The target is the cyanophage baseplate Pam3 plug gp18 domain-containing protein from Planctomycetota.

Target sequence: MELIPLTSDGSRKVVVTTDAGILTFKTYYMTLIKSWLCDIEDADGVALVTGLNLVIAVDNLLKGRNVLKNHILRVISENNTENNTSKSLGNKCFLILASNDEYIPPIYSEVA

Starting binder sequence: MSKKEEIEERIKYRKFYIEILEKAIKMYKELEKKSPNAKEKRKHYERMKRRAKRKLKKYEEENQ

Computed backbone of the complex, before any changes:
């Protein structure tokens, strides 16, 4: 399980060495839609996904996108705090990349 | 889902969340050598970790 070191105030673009290879994560907050978005590139600079909405209510953000098939991309938050302000990413909301064989808690276990 | 199963899932979630905070703290300890902003962020994560550990203890006591 890798914590992607992206925060609202600093690391808006990071290169991460993972077991899926070297990946580049870029995040940005769009005030009009109150959403954090993410772009992911592989080691060759090829876009794997663009404009991925970093929401807490999804078990795997990559589901149905036919990329990183052995991995789960997930937002984990304290007390189910929504990732919907310019300050939320890296404060109470964290972006996690995990392998399919790693335990990731269900989306409702914190608030259930 | 039973009440006991629900508590057990909250324990697992809280442990996973604490692991995330430990990784964040480790990253920011290295970064704070170069940036005062990173030091304040590390302190923020440490406070969050202490809070999360208190909640975990409560859930573990309820599970007994």
């Amino acid at each position: 399980m890798e914590l992607i070191p992206l925060t609202s105030d600093g690391s808006r673009k990071v290169v991460v060495t993972t077991d899926a290879g070297i990946l580049t994560f870029k995040t940005y907050y769009m005030t009009l839609i109150k959403s954090w978005l993410c772009d992911i590139e592989d080691a060759d600079g090829v876009a794997l996904v663009t404009g991925l909405n970093l929401v807490i209510a999804v078990d795997n953000l990559l589901k149905g996108r036919n990329v990183l098939k052995n991995h789960i991309l997930r937002v984990i938050s304290e007390n189910n705090t929504e990732n919907n302000t310019s300050k939320s990413l890296g404060n109470k909301c964290f972006l996690i990349l995990a392998s399919n064989d790693e335990y990731i808690p269900p989306i409702y276990s914190e608030v259930a | 889902m039973s009440k006991k199963e629900e508590i057990e899932e909250r324990i697992k979630y809280r442990k996973f969340y604490i692991e995330i905070l430990e990784k964040a703290i480790k990253m920011y300890k290295e970064l704070e050598k170069k940036s005062p902003n990173a030091k304040e962020k590390r302190k923020h994560y440490e406070r969050m970790k202490r809070r999360a550990k208190r909640k975990l203890k409560k859930y573990e006591e309820e599970n007994q």

All structures and outcomes here are computed rather than measured, and real binding may differ.

## Mutant 1: E6K

In terms of predicted binding, E6K makes the binder superior to the starting design, and this mutant becomes the current lead. Position 6, in the binder's first helix, makes no lasting target contact with either side chain, and binder Y13 loses touch with target E110. The contacts do not explain the gain.

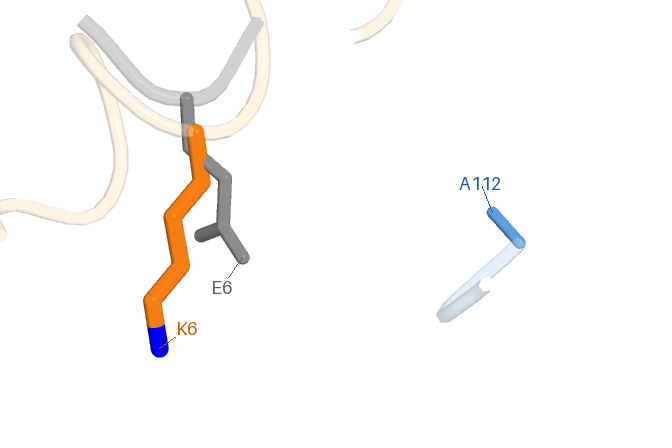
E6K near target A112, with the old side chain gray, the new one orange and target residues blue. Dashes in these pictures mark polar contacts in a single prediction; the description keeps to bonds found in a majority of the models.

## Mutant 2: F16M

Calculations indicate that F16M strongly disfavors complex formation, so it is dropped. In helix 1, F16 rests against a hydrophobic patch formed by target M1, I76, I104 and P105. The mutant cannot be placed reliably on the target. Methionine is also nonpolar, but may be too flexible here.

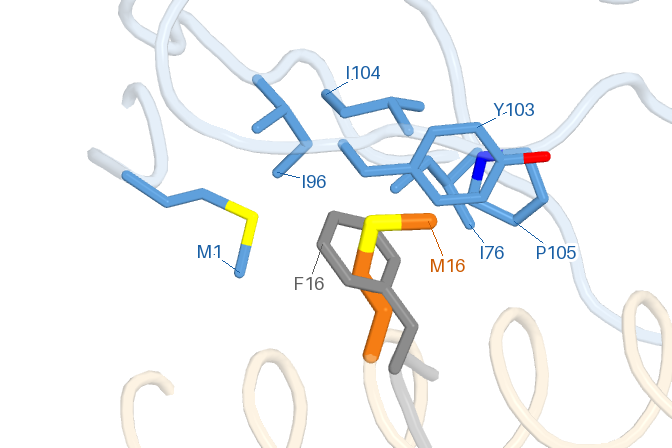
F16M beside target M1, I76, I104 and P105.

## Mutant 3: R10Q and E19D

With R10Q and E19D, interaction with the target is expected to be heavily disfavored, and both are discarded. Binder R10 hydrogen-bonds to target Y108 and forms a salt bridge with E110, while binder E19 touches target M1. No dependable complex emerges. Lost charge at 10 or shorter reach at 19 could be responsible.

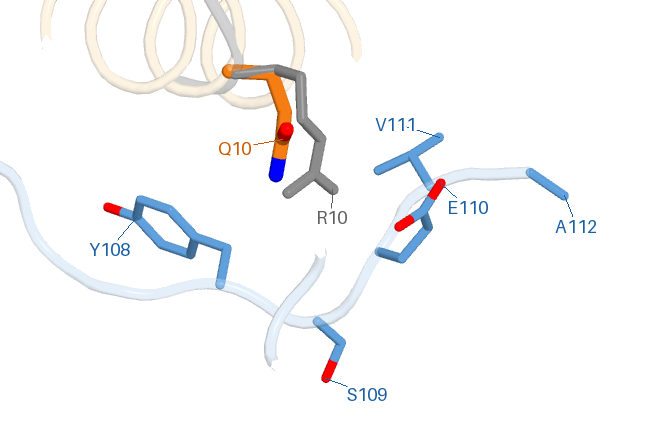
R10Q beside target Y108, S109 and E110.

## Mutant 4: K55V

The binder is altered by K55V, in helix 2. Its modelled grip stays about as it was, and the lead is unchanged. Lysine only grazes target N79, and valine makes no lasting contact. Binder R14 also loses its salt bridge to target E110, apparently at little cost.

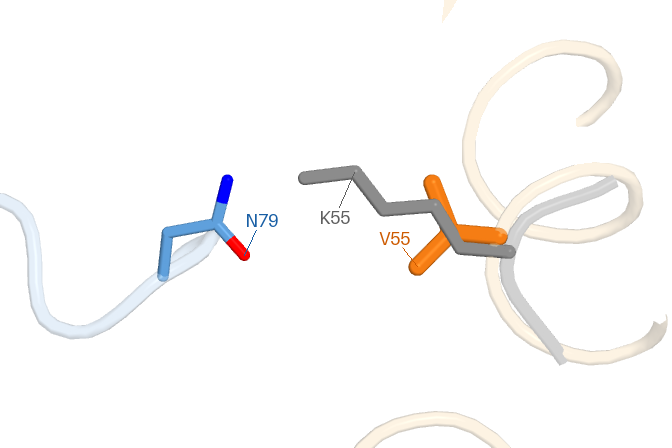
K55V near target N79.

## Mutant 5: F16E and Y45F

Once F16E and Y45F are introduced, the binder is predicted to become far weaker, with no trustworthy placement, and neither is kept. Glutamate brings charge to the target's hydrophobic patch. In helix 2, Y45 touches target F94 and hydrogen-bonds to the G90 backbone through a hydroxyl that phenylalanine lacks. Either substitution could be costly.

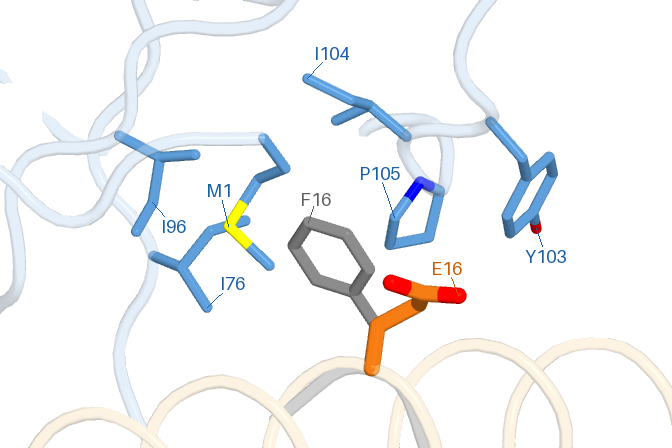
F16E, laid onto the earlier design's pose, beside target M1, I76, I104 and P105.

## Mutant 6: R10H and Y17T

The computed outcome of R10H and Y17T is a large loss of engagement, so the lead stands. Histidine is shorter than arginine and mostly uncharged, a poor partner for target E110. Threonine offers little of the surface that binder Y17 lays across target S77, E78 and F94. The mutant's placement is uncertain, and the two effects cannot be separated.

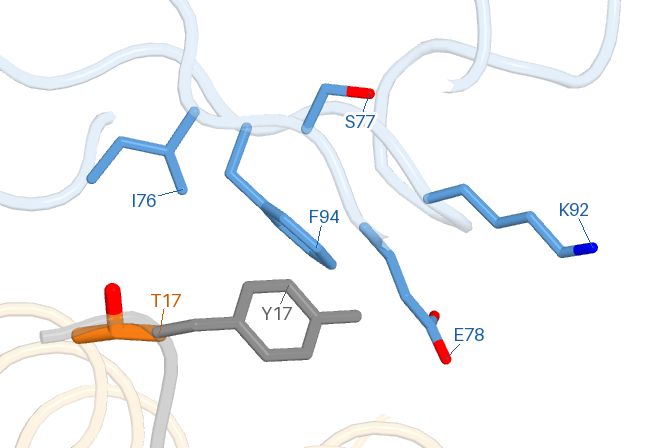
Y17T beside target S77, E78 and F94.

## Mutant 7: R14E

For predicted binding, R14E leaves the binder on par with the current lead and is not adopted. Arginine hydrogen-bonds to target N79 and pairs with E110, whereas glutamate merely brushes N79. Binder R10 picks up a hydrogen bond to N79, which may compensate.

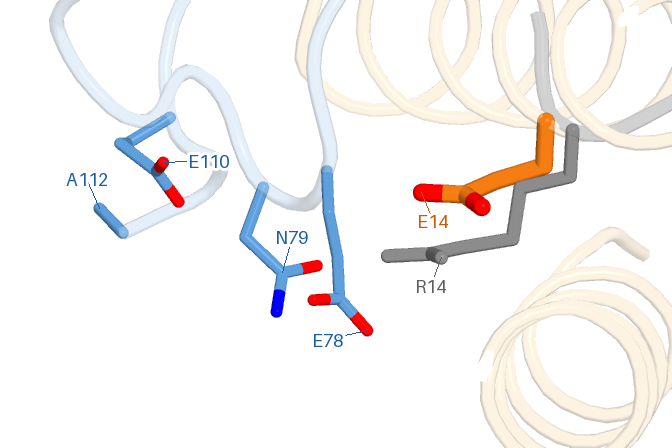
R14E beside target N79 and E110.

## Mutant 8: F16I

Calculations indicate that F16I favors complex formation, and it joins the lead. Isoleucine keeps contact with target M1 and I104 but gives up I76 and P105. Binder I20 now meets target M1 in place of E19 and K23, and binder E9 reaches target Y103. Given the result with methionine, the patch may prefer a hydrophobic side chain with limited flexibility, aromatic or not.

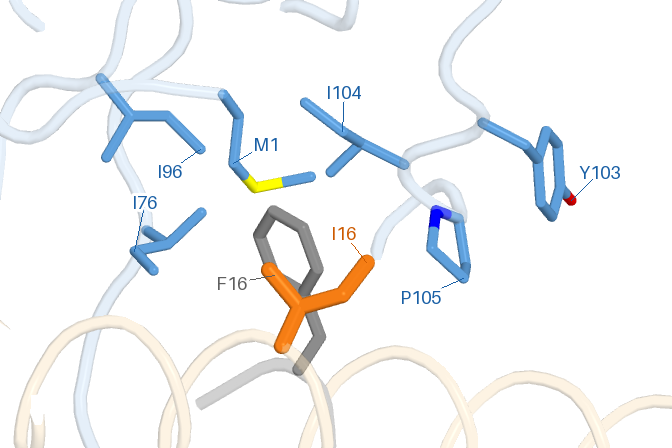
F16I beside target M1, I76, I104 and P105.

## Mutant 9: Y13H

Under Y13H, interaction is expected to be strongly disfavored, and tyrosine stays. Binder Y13 lies against target I76 and P105 and hydrogen-bonds to the S77 backbone. The mutant has no reliable binding position, perhaps because the shorter, more polar histidine cannot do both jobs.

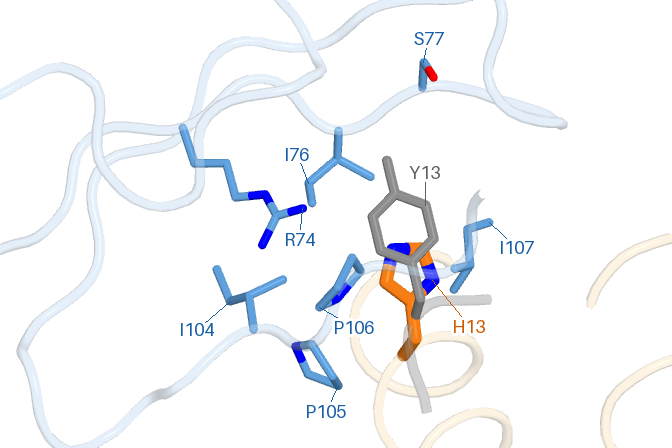
Y13H beside target I76, S77 and P105.

## Mutant 10: K41N

The binder is altered by K41N, in helix 2. Its predicted grip loosens greatly, so the substitution is rejected. K41 forms a salt bridge with target D9, and the mutant yields no convincing complex. Asparagine probably lacks the reach or charge needed beside this loop.

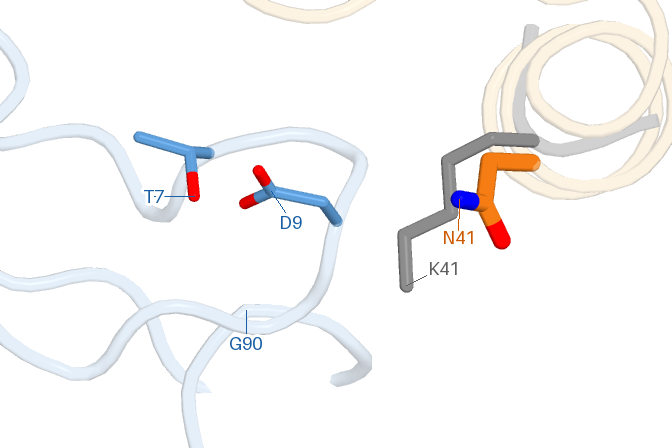
K41N beside target T7, D9 and G90.

## Mutant 11: Y17L and I20V

Once Y17L and I20V are introduced, the binder becomes tighter in the model, and both enter the current lead. Leucine retains target I76 and F94 while releasing S77 and E78. Valine retains target L3, I76 and F94 while releasing M1 and I96. Binder K12, E19 and K23 gain contacts with target Y103, M1 and L3, respectively. Smaller aliphatic groups may seat the helix better on these hydrophobic strands, though neither substitution can be credited alone.

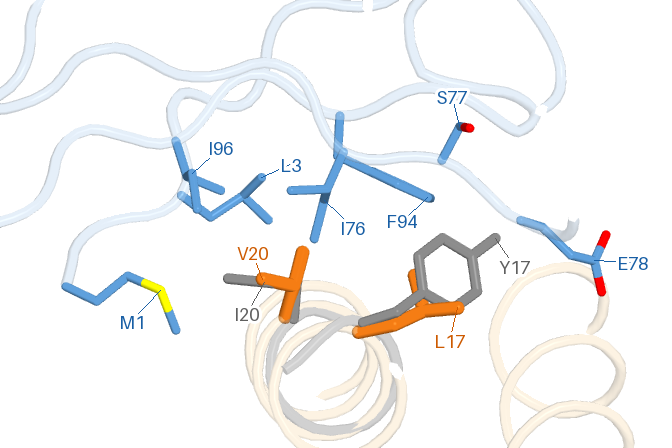
Y17L and I20V beside target L3, I76 and F94.

## Mutant 12: L21A and K41R

The predicted outcome of L21A and K41R is a large loss, and neither is retained. Alanine gives up leucine's contact with target F94, and binder K23 and M27 lose target L3. Arginine touches target T7 and hydrogen-bonds to N91 and the G90 backbone, where lysine only skims T7 and G90 in this lead. Lost hydrophobic packing may outweigh the new bonds, although arginine itself could be unhelpful.

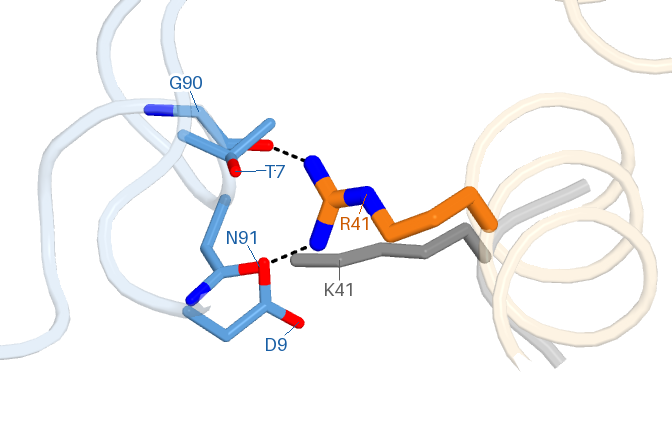
K41R beside target T7, G90 and N91.

## Mutant 13: Y13H

Applied to the newer lead, Y13H makes the binder inferior in predicted binding and is again dropped. Histidine only brushes target I76, S77, P105 and I107, losing tyrosine's close packing and its bond to the S77 backbone. Binder L17 also loses target I76. This supports the inference that tyrosine's length and hydroxyl matter.

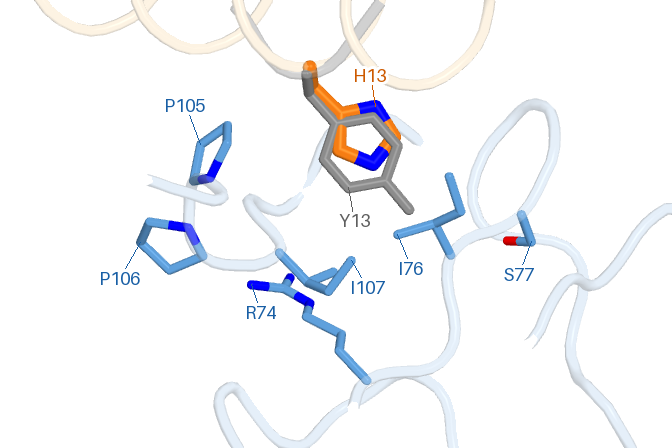
Y13H beside target I76, S77, P105 and I107.

## Mutant 14: E9D and V20E

Calculations indicate that E9D and V20E sharply disfavor complex formation, leaving no credible pose, so the lead stands. Binder E9 hydrogen-bonds to target Y103 and Y108, which the shorter aspartate may not reach. V20E puts charge against target L3, I76 and F94. That mismatch is a plausible cause, but it is not tested alone.

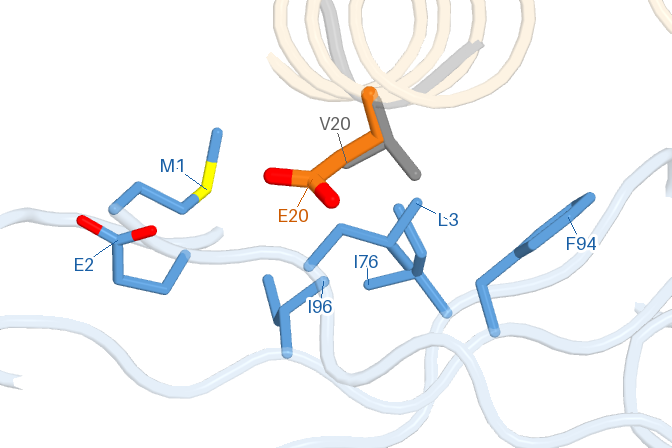
V20E, laid onto the earlier design's pose, beside target L3, I76 and F94.

## Mutant 15: K12A and R14K

With K12A and R14K, interaction is expected to be favored, and both join the current lead. Alanine keeps target P105 but releases Y103. K14 hydrogen-bonds to target N79 and pairs with E110, whereas arginine in the preceding lead only grazes N79. Binder I16 also gains target I76, while V20 loses target L3. The polar contacts may help, but the earlier tolerance of R14E cautions against crediting them alone.

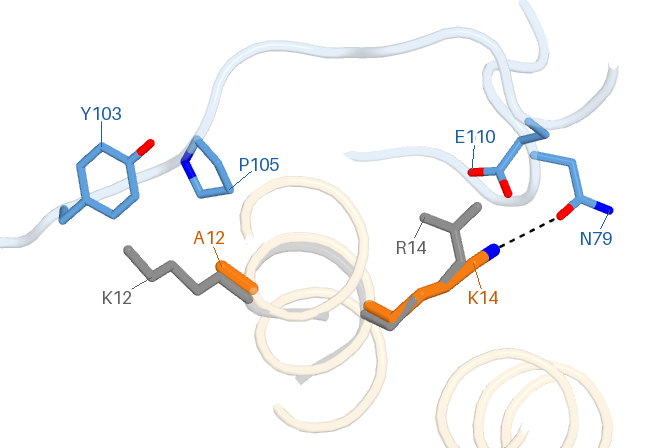
K12A and R14K beside target N79, Y103, P105 and E110.

## Mutant 16: V20Y

The binder is altered by V20Y. Its computed grip loosens greatly, and valine stays. Tyrosine keeps target F94 and trades M1 for L3. Along helix 1, R10, K14 and I16 lose their contacts with target S109, N79 and I76, respectively, suggesting that the bulky ring displaces the helix.

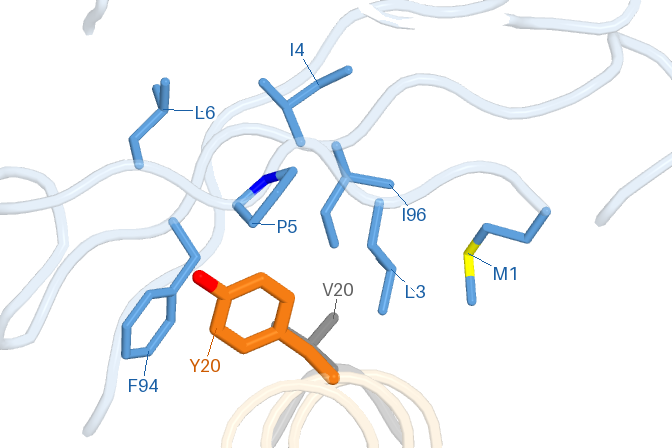
V20Y beside target M1, L3 and F94.

## What the target wants

The best design is mutant 15, which carries E6K, K12A, R14K, F16I, Y17L and I20V and is predicted to bind far better than the start.

Final binder sequence: MSKKEKIEERIAYKKILIEVLEKAIKMYKELEKKSPNAKEKRKHYERMKRRAKRKLKKYEEENQ

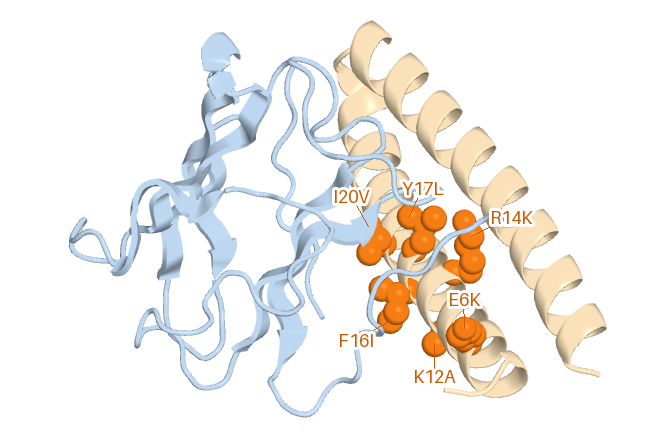
The final complex, with the target pale blue, the binder pale orange and side chains that differ from the start as orange spheres.

The predictions favor a hydrophobic face on binder helix 1 against target M1, I76, F94 and I104: isoleucine at 16, leucine at 17 and 21, and a compact aliphatic residue at 20. They also favor tyrosine at 13, bonded to the target's S77 backbone, and lysine at 41, near target D9. Binder R10 and Y45, which hydrogen-bond to target loops, appear worth keeping, although they, like L21, are changed only in paired substitutions. Positions 14 and 55 are more tolerant.

The predictions argue against histidine at 13, methionine at 16, tyrosine at 20 and asparagine at 41. Less certainly, they disfavor acidic residues at 16 and 20 and very small side chains at 17 and 21.